# Mutations at the interface of a minibinder with a YcaO domain-containing protein

The binder covered a patch of β-sheet, together with neighbouring loops and a helical segment, on a YcaO domain-containing protein from Thermomonosporaceae. This surface mixed aromatic and aliphatic side chains with charged ones. All structures and changes in binding described here were computed, not measured.

Target sequence: MRHLDLLAVALKARGWRYVRLYGSGEFAVPVPLLWVYASGVTDDAGALVSVLATSGGAWGYHDARWGRYGFLAPCGDAKAAAERVDRFLKQRLFPGTW

Starting binder, 89 residues with three helices: MSLEVIRKLAKFALRFVSEVKKADKSPEKEKYLEELRVKLMIAVNVLETAKDWYEAAIDSFKDKELMKEVEKLFKVAEKLAKEAAKALN

Predicted complex (target, then binder):
Amino acid sequence: MRHLDLLAVALKARGWRYVRLYGSGEFAVPVPLLWVYASGVTDDAGALVSVLATSGGAWGYHDARWGRYGFLAPCGDAKAAAERVDRFLKQRLFPGTW
Amino acid sequence: MSLEVIRKLAKFALRFVSEVKKADKSPEKEKYLEELRVKLMIAVNVLETAKDWYEAAIDSFKDKELMKEVEKLFKVAEKLAKEAAKALN
């Protein structure tokens, strides 16, 4: 999944870890989801990120738990999207520090 | 094995691995236990996502495409949970 690959690289550059659920070999049924998480956090915190269509045929990164209501950032600029996802995850994982 | 049982098993296994990591700080086991913990976290979150999507699809009764995606998520989570549980034995 090209949009998810681009986001994963950009998030790794920001210090996040990831697991691709659509990669070869590790999963019996590939699904277009990216697990993003932080190492060493005592709370097991992370997010599943999907790519869903938005209005006008554009694609967006979403928090998969919330489906169409989980919009995080538009696809197309993975560095900008990673900045928004990074902020989202930090607010969720470390509330009160942002 | 039913999906609800698998979900409860995954949550229990995640809790168990977390407790072992706290009690046993052995360097040779640390990488193995962390990889197991990550797999279990993914399984739990995929199952919780599938449950949320299943409930949305049921509410609509019309969203058969969403139900197909839910089934895929359950299969992925089932495999992850079974592999992690097997590794703990």

At the start, binder helix 2 lay across target strand residues V19, L21, W35, Y37 and L48 and reached the helical residues A64 and R65. Helix 3 met the target loop containing F27, V29 and V31. Each step mutated the current lead, the best binder up to that point, and was compared with it.

## Helix 2 and the sheet around target W35

In step 1, N45→M was expected to weaken the complex. Binder N45 had rested against target W35 from helix 2, but the methionine variant could not be placed reliably on the target. The longer side chain may have been hard to fit beside the indole ring. The starting design remained the current lead.

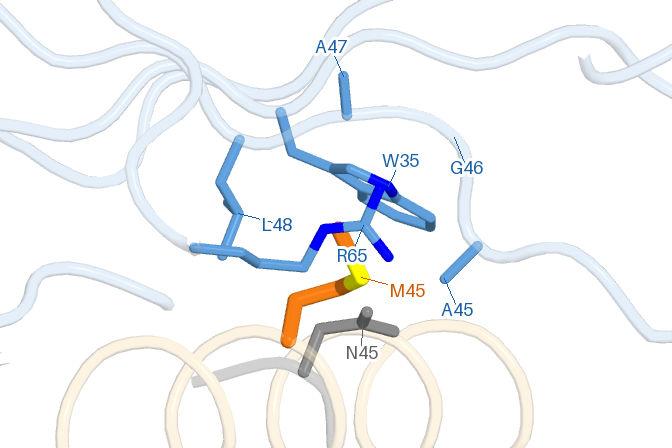
N45→M near target W35, L48 and R65, with the old side chain in gray, the new one in orange and target residues in blue. Here and below, any dashes link polar atoms that lie close in one sampled model; the description keeps to bonds found in a majority of the models.

Step 2, V38→E/V46→I/K75→Y, lowered predicted affinity and was dropped. Binder V38 and V46 in helix 2 had contacted target Y37 and L48, respectively, and K75 in helix 3 had contacted target V29. The variant had no dependable bound model. A charge against the tyrosine ring may have been costly, but no mutation could be singled out.

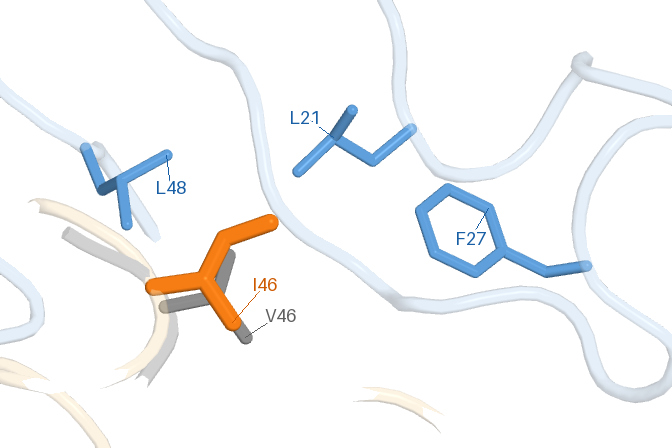
V46→I with target L21, F27 and L48.

In step 3, N45→L made predicted binding weaker and was also dropped. Its binding mode was uncertain, leaving the fate of the contact with target W35 unknown. Together with methionine, leucine suggested that this position preferred a compact polar side chain despite its aromatic neighbour.

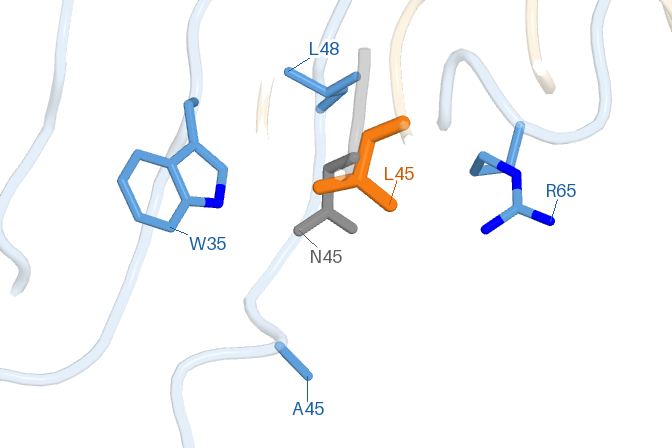
N45→L with target W35, A45, L48 and R65.

In step 4, M41→S improved predicted binding. The serine in helix 2 kept methionine's contact with target W35 and added one with D44. Binder L14 also reached target D44, while binder S18 and R37 formed hydrogen bonds to the backbone of target T42 and D43, respectively. In helix 3, K75 lost target V29 and V76 lost target V31. The smaller residue probably let the binder settle closer to the target's D43 loop. This variant became the current lead.

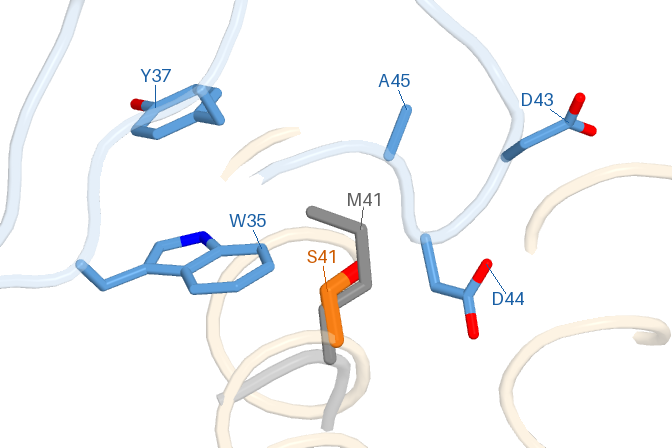
M41→S with target W35, Y37, D43 and D44.

## The target's F27 loop, sheet and R65 helix

Predicted affinity after step 5, F16→V/D24→A/D52→N, was greatly improved. In helix 1, F16 had made no steady contact, whereas V16 lay against target F27. Binder position 24 had no regular partner before or after. In helix 2, residue 52 exchanged a salt bridge with target R65 for a hydrogen bond to its backbone.

The binder also shifted, bringing its K8, L9 and F12 onto target P30, V29 and F27, respectively, and giving up the recent contacts of its L14, S18 and R37. Covering this nonpolar loop with helix 1 plausibly explained the gain, although no single mutation could be credited. All three were carried forward.

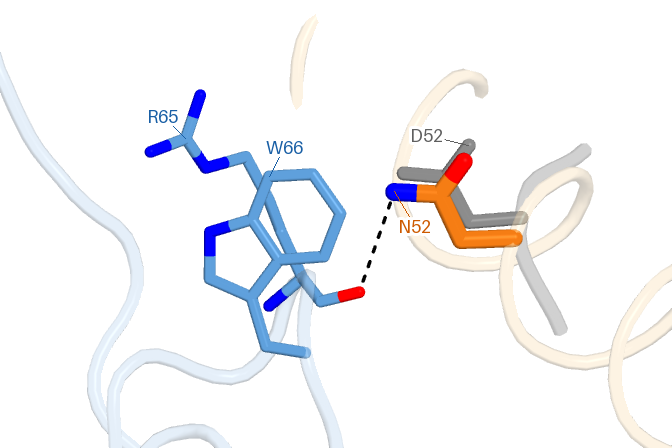
D52→N with target R65 and W66.

For the I42→F variant in step 6, predicted affinity declined sharply. Binder I42 had reached from helix 2 to target V19, L21 and W35, and no reliable arrangement was found with phenylalanine. The rigid ring was probably too large for a hydrophobic site that suited a branched aliphatic chain. Isoleucine was kept.

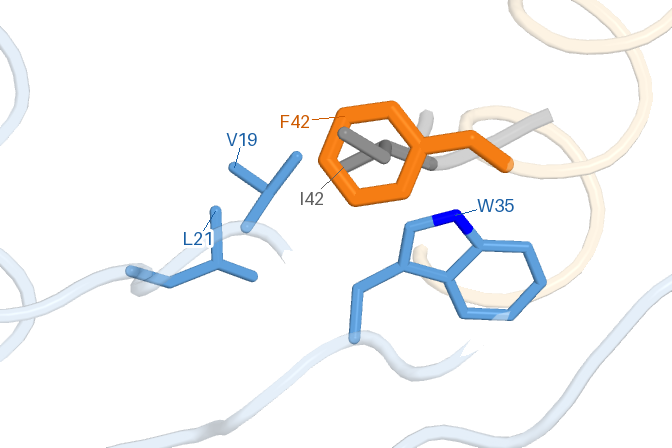
I42→F with target V19, L21 and W35.

In step 7, N52→Q was expected to leave the complex about as stable as before. The longer amide lay against target R65 instead of hydrogen bonding to its backbone, and binder W53 gained packing with target A64. The exchange appeared roughly even, and the current lead retained N52.

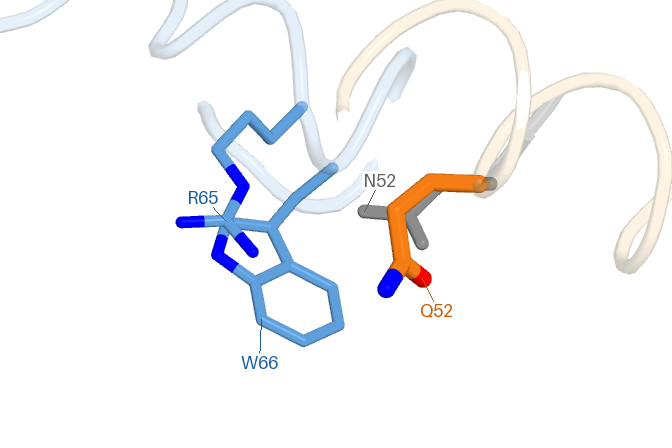
N52→Q with target R65 and W66.

## The margins of the interface

Step 8, I58→K, left predicted affinity essentially as it was. Neither residue at this helix 2 position made steady contact with the target, which probably explained why an added charge mattered so little. The mutation was not adopted.

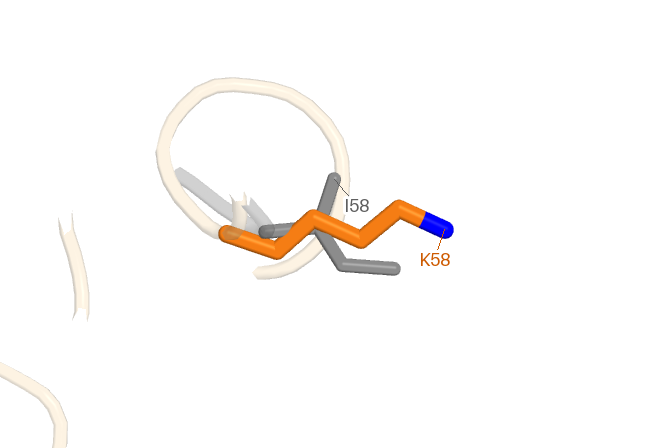
I58→K, with no target residue near enough to be drawn.

In step 9, V5→T made modelled binding weaker and was discarded. Binder V5, early in helix 1, had only grazed target P30 and V31, and threonine made no lasting contact. The binder moved, so that its K8, L9 and F12 lost their partners on the target's F27 loop while its L14 and R37 returned to the region of target D43. A nonpolar residue here may have helped hold helix 1 in place despite so light a contact.

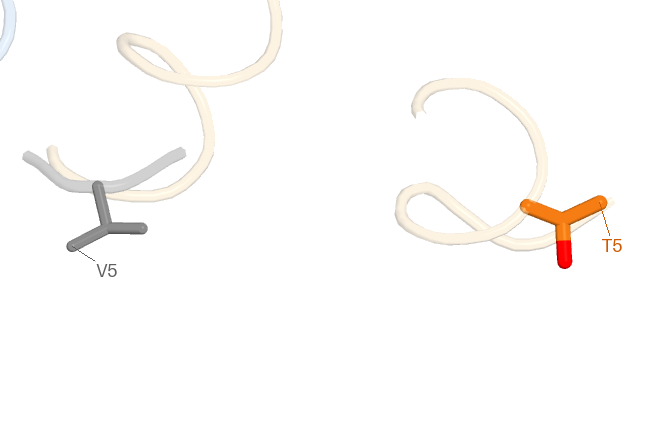
V5→T, with the old binder overlaid on the new pose and no target residue near enough to be drawn.

In step 10, A85→K improved predicted binding. The alanine in helix 3 had no steady partner, and lysine only brushed target D43. Elsewhere, binder S41 gained packing and a backbone hydrogen bond with that aspartate, and binder I42 reached target F27. Attraction between lysine and the acidic loop may have helped seat helix 2. The variant became the current lead.

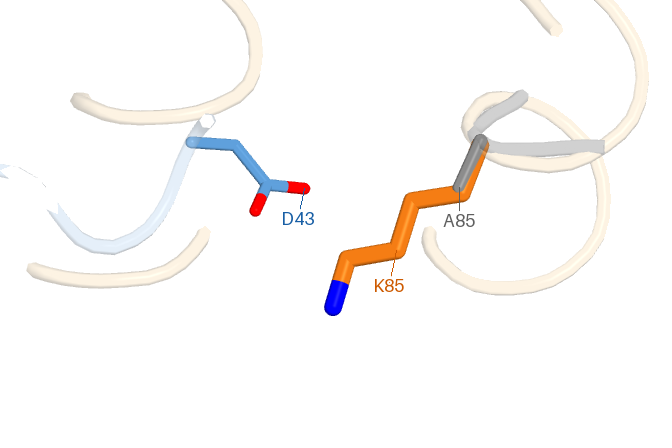
A85→K with target D43.

## Helices 1 and 2 over the hydrophobic patch

Computed affinity after step 11, F12→T/S41→T/I42→V, was greatly reduced. Binder T12 still touched target F27 and V29, though without an aromatic ring. T41 kept target W35 but lost both interactions with D43, and V42 kept target L21 and W35 but lost V19 and F27. Binder K39 and V46 also parted from target F27 and L48, respectively. Thinner hydrophobic packing was a likely cause, but the mutations' effects could not be separated. None was kept.

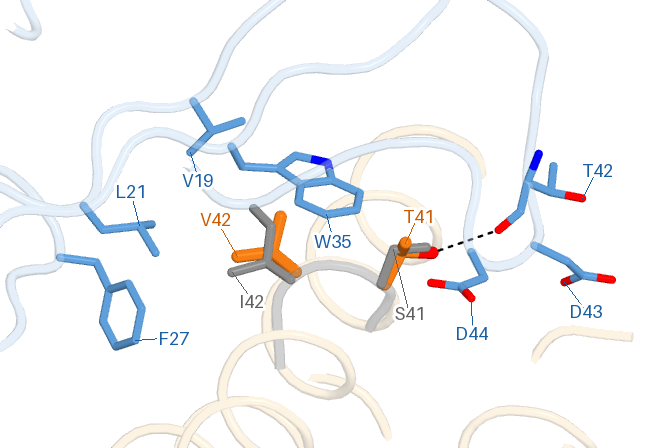
I42→V and S41→T with target V19, L21, F27, W35 and D43.

For the M1→Q/K39→H/V46→R variant in step 12, predicted affinity fell steeply. The binder's N-terminal residue still skimmed target V31, and H39 in helix 2 preserved the contact with target F27. R46 gave up valine's partner, target L48, to lie against L21 and hydrogen bond to the F27 backbone. Binder R15 lost its hydrogen bond to target E26, and binder V16 and S41 lost packing with target F27 and D43. A long charged chain may have disrupted this nonpolar area, although it was not tested alone. The current lead stayed.

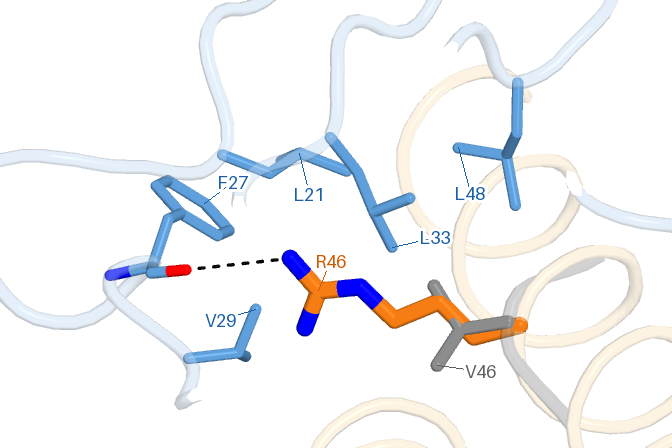
V46→R with target L21, F27, L33 and L48.

In step 13, S41→G was expected to leave the strength of the complex about the same, and it was not adopted. Serine's packing with target W35 and D43 and its hydrogen bond gave way to glancing contacts with W35 and D44. This suggested that the earlier benefit at position 41 came more from removing methionine's bulk than from adding a hydroxyl.

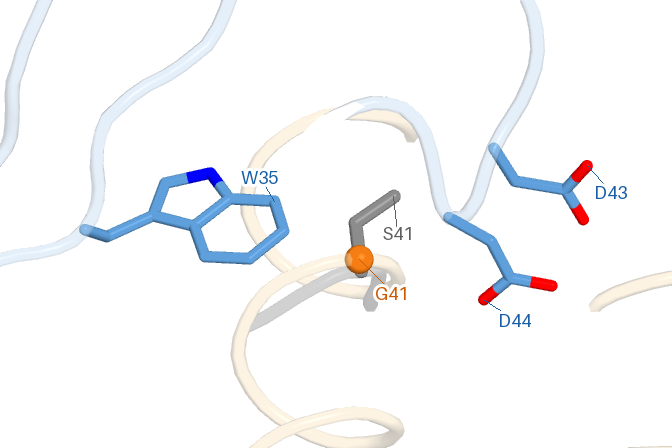
S41→G with target W35, D43 and D44.

Step 14, K8→I/F12→N/I42→M, greatly weakened predicted affinity and was dropped. Binder residue 8 moved from target P30 to V29. N12 kept target F27 but replaced packing against V29 with a backbone hydrogen bond, while M42 kept target F27 and W35 but lost V19 and L21. In the shifted binder, L9 slid from target V29 to V31, E34 bonded to the backbone of target G40, and K39 and W53 lost target F27 and V31, respectively. The new hydrogen bonds apparently did not offset the packing lost through the combined mutations.

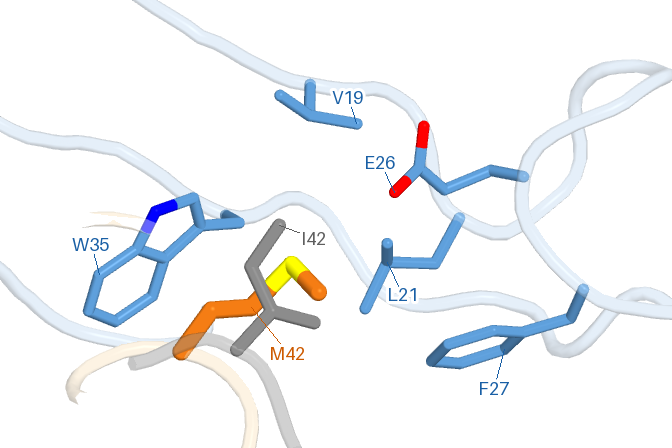
I42→M with target V19, L21, F27 and W35.

In step 15, L9→E made predicted binding weaker. Glutamate still lay against target V29, and binder M1 gained packing with target V31, but binder S41 lost its packing with target W35 and D43. A carboxylate was probably a poorer neighbour for valine than leucine had been. L9 was retained in helix 1.

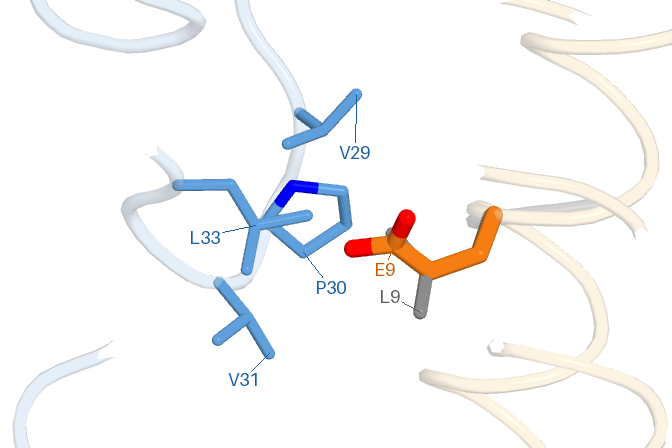
L9→E with target V29, P30, V31 and L33.

## Helix 2 beside target A64 and R65

In step 16, W53→Q weakened modelled binding. The binder's tryptophan had bridged two parts of the target, lying against V31 and hydrogen bonding to the A64 backbone. Glutamine made only faint contacts along target A64 to G67, and binder I42 lost target F27. The amide seemed unable to replace the indole's combination of a broad surface and a hydrogen bond donor, so W53 stayed.

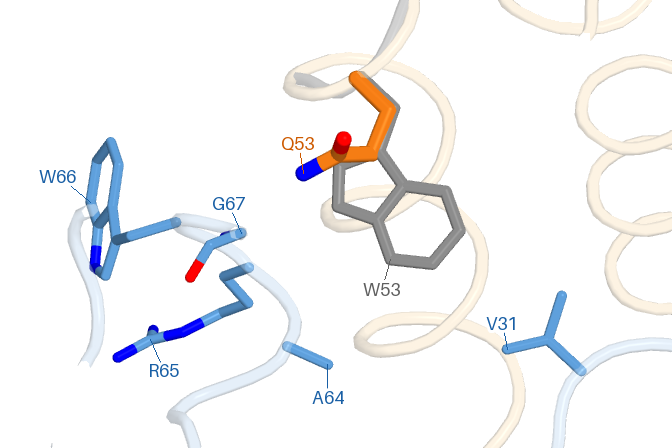
W53→Q with target V31, A64, R65, W66 and G67.

Predicted affinity after step 17, N52→L, was about unchanged. Leucine traded the hydrogen bond to target R65 for packing against R65 and W66. The packing of binder S41 moved from target D43 to D44, and binder I42 lost target F27. As with glutamine, the hydrogen bond appeared replaceable. The current lead was kept.

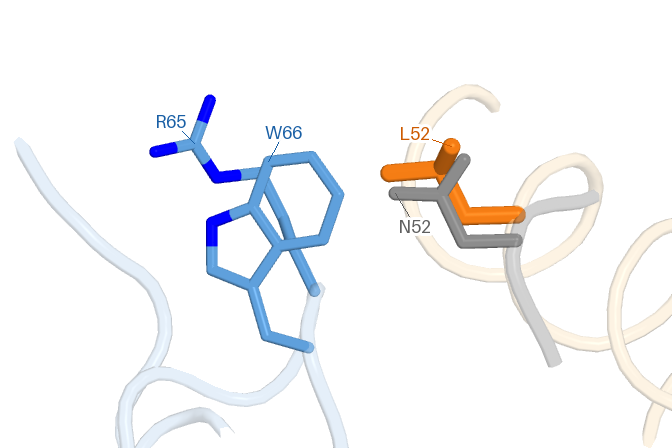
N52→L with target R65 and W66.

For the V16→I/V46→L/T49→Q variant in step 18, computed affinity declined severely. Binder V16 had contacted target F27, V46 had contacted target L48, and T49 had contacted target A64 and R65. The variant gave no trustworthy bound model. Each mutation enlarged a side chain already against the target, so crowding was plausible but could not be localized. None was adopted.

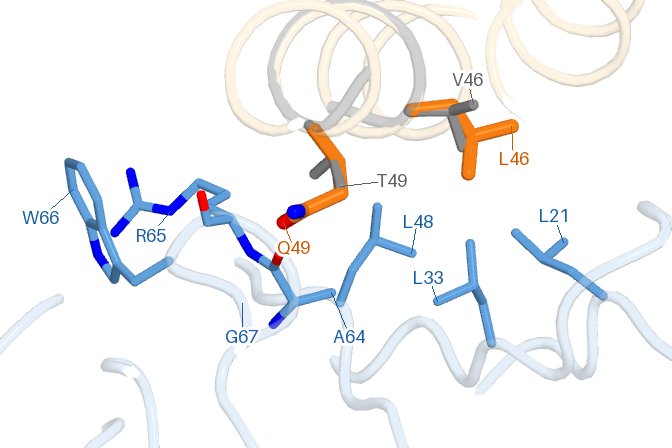
T49→Q and V46→L, with the variant overlaid on the earlier design's pose, near target L21, L48, A64 and R65.

## The interface as a whole

The best design was the lead from step 10. It carried F16→V/D24→A/M41→S/D52→N/A85→K, had a confidently modelled interface and was predicted to bind far better than the start.

Final binder: MSLEVIRKLAKFALRVVSEVKKAAKSPEKEKYLEELRVKLSIAVNVLETAKNWYEAAIDSFKDKELMKEVEKLFKVAEKLAKEAKKALN

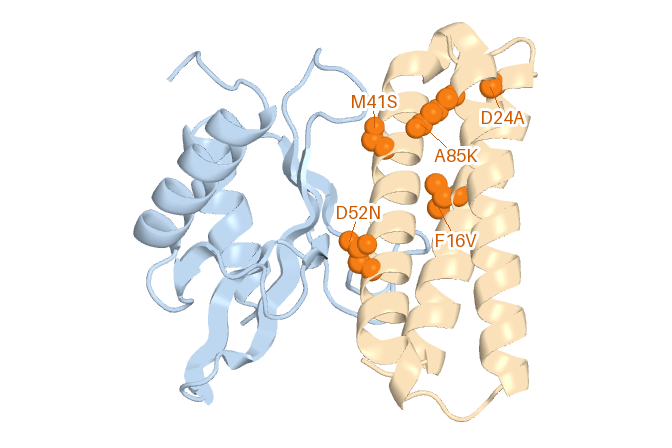
The final complex, with the target in pale blue, the binder in pale orange and side chains that differ from the start as orange spheres.

The predictions favored a closely fitted helix 2 across the target's sheet. Isoleucine suited binder position 42, among target V19, L21, F27 and W35, and asparagine suited position 45, beside target W35 and L48. A small residue, serine or glycine, was preferred at 41, and tryptophan at 53 linked target V31 and A64. Compact binder residues V38, V46 and T49 completed this face, although they were only varied alongside other mutations.

The predictions also favored helix 1 covering the target's F27 loop with nonpolar L9, F12 and V16, supported by V5, and a lysine at binder position 85 near target D43. Binder position 52 accepted asparagine, glutamine or leucine, and 58 accepted lysine. The changes they disfavored were an aromatic ring at 42, methionine's bulk at 41, larger nonpolar residues at 45, a polar or acidic residue at 5 or 9, and loss of the indole at 53. With less certainty, they also argued against enlarging V46 or replacing F12 with a small polar residue.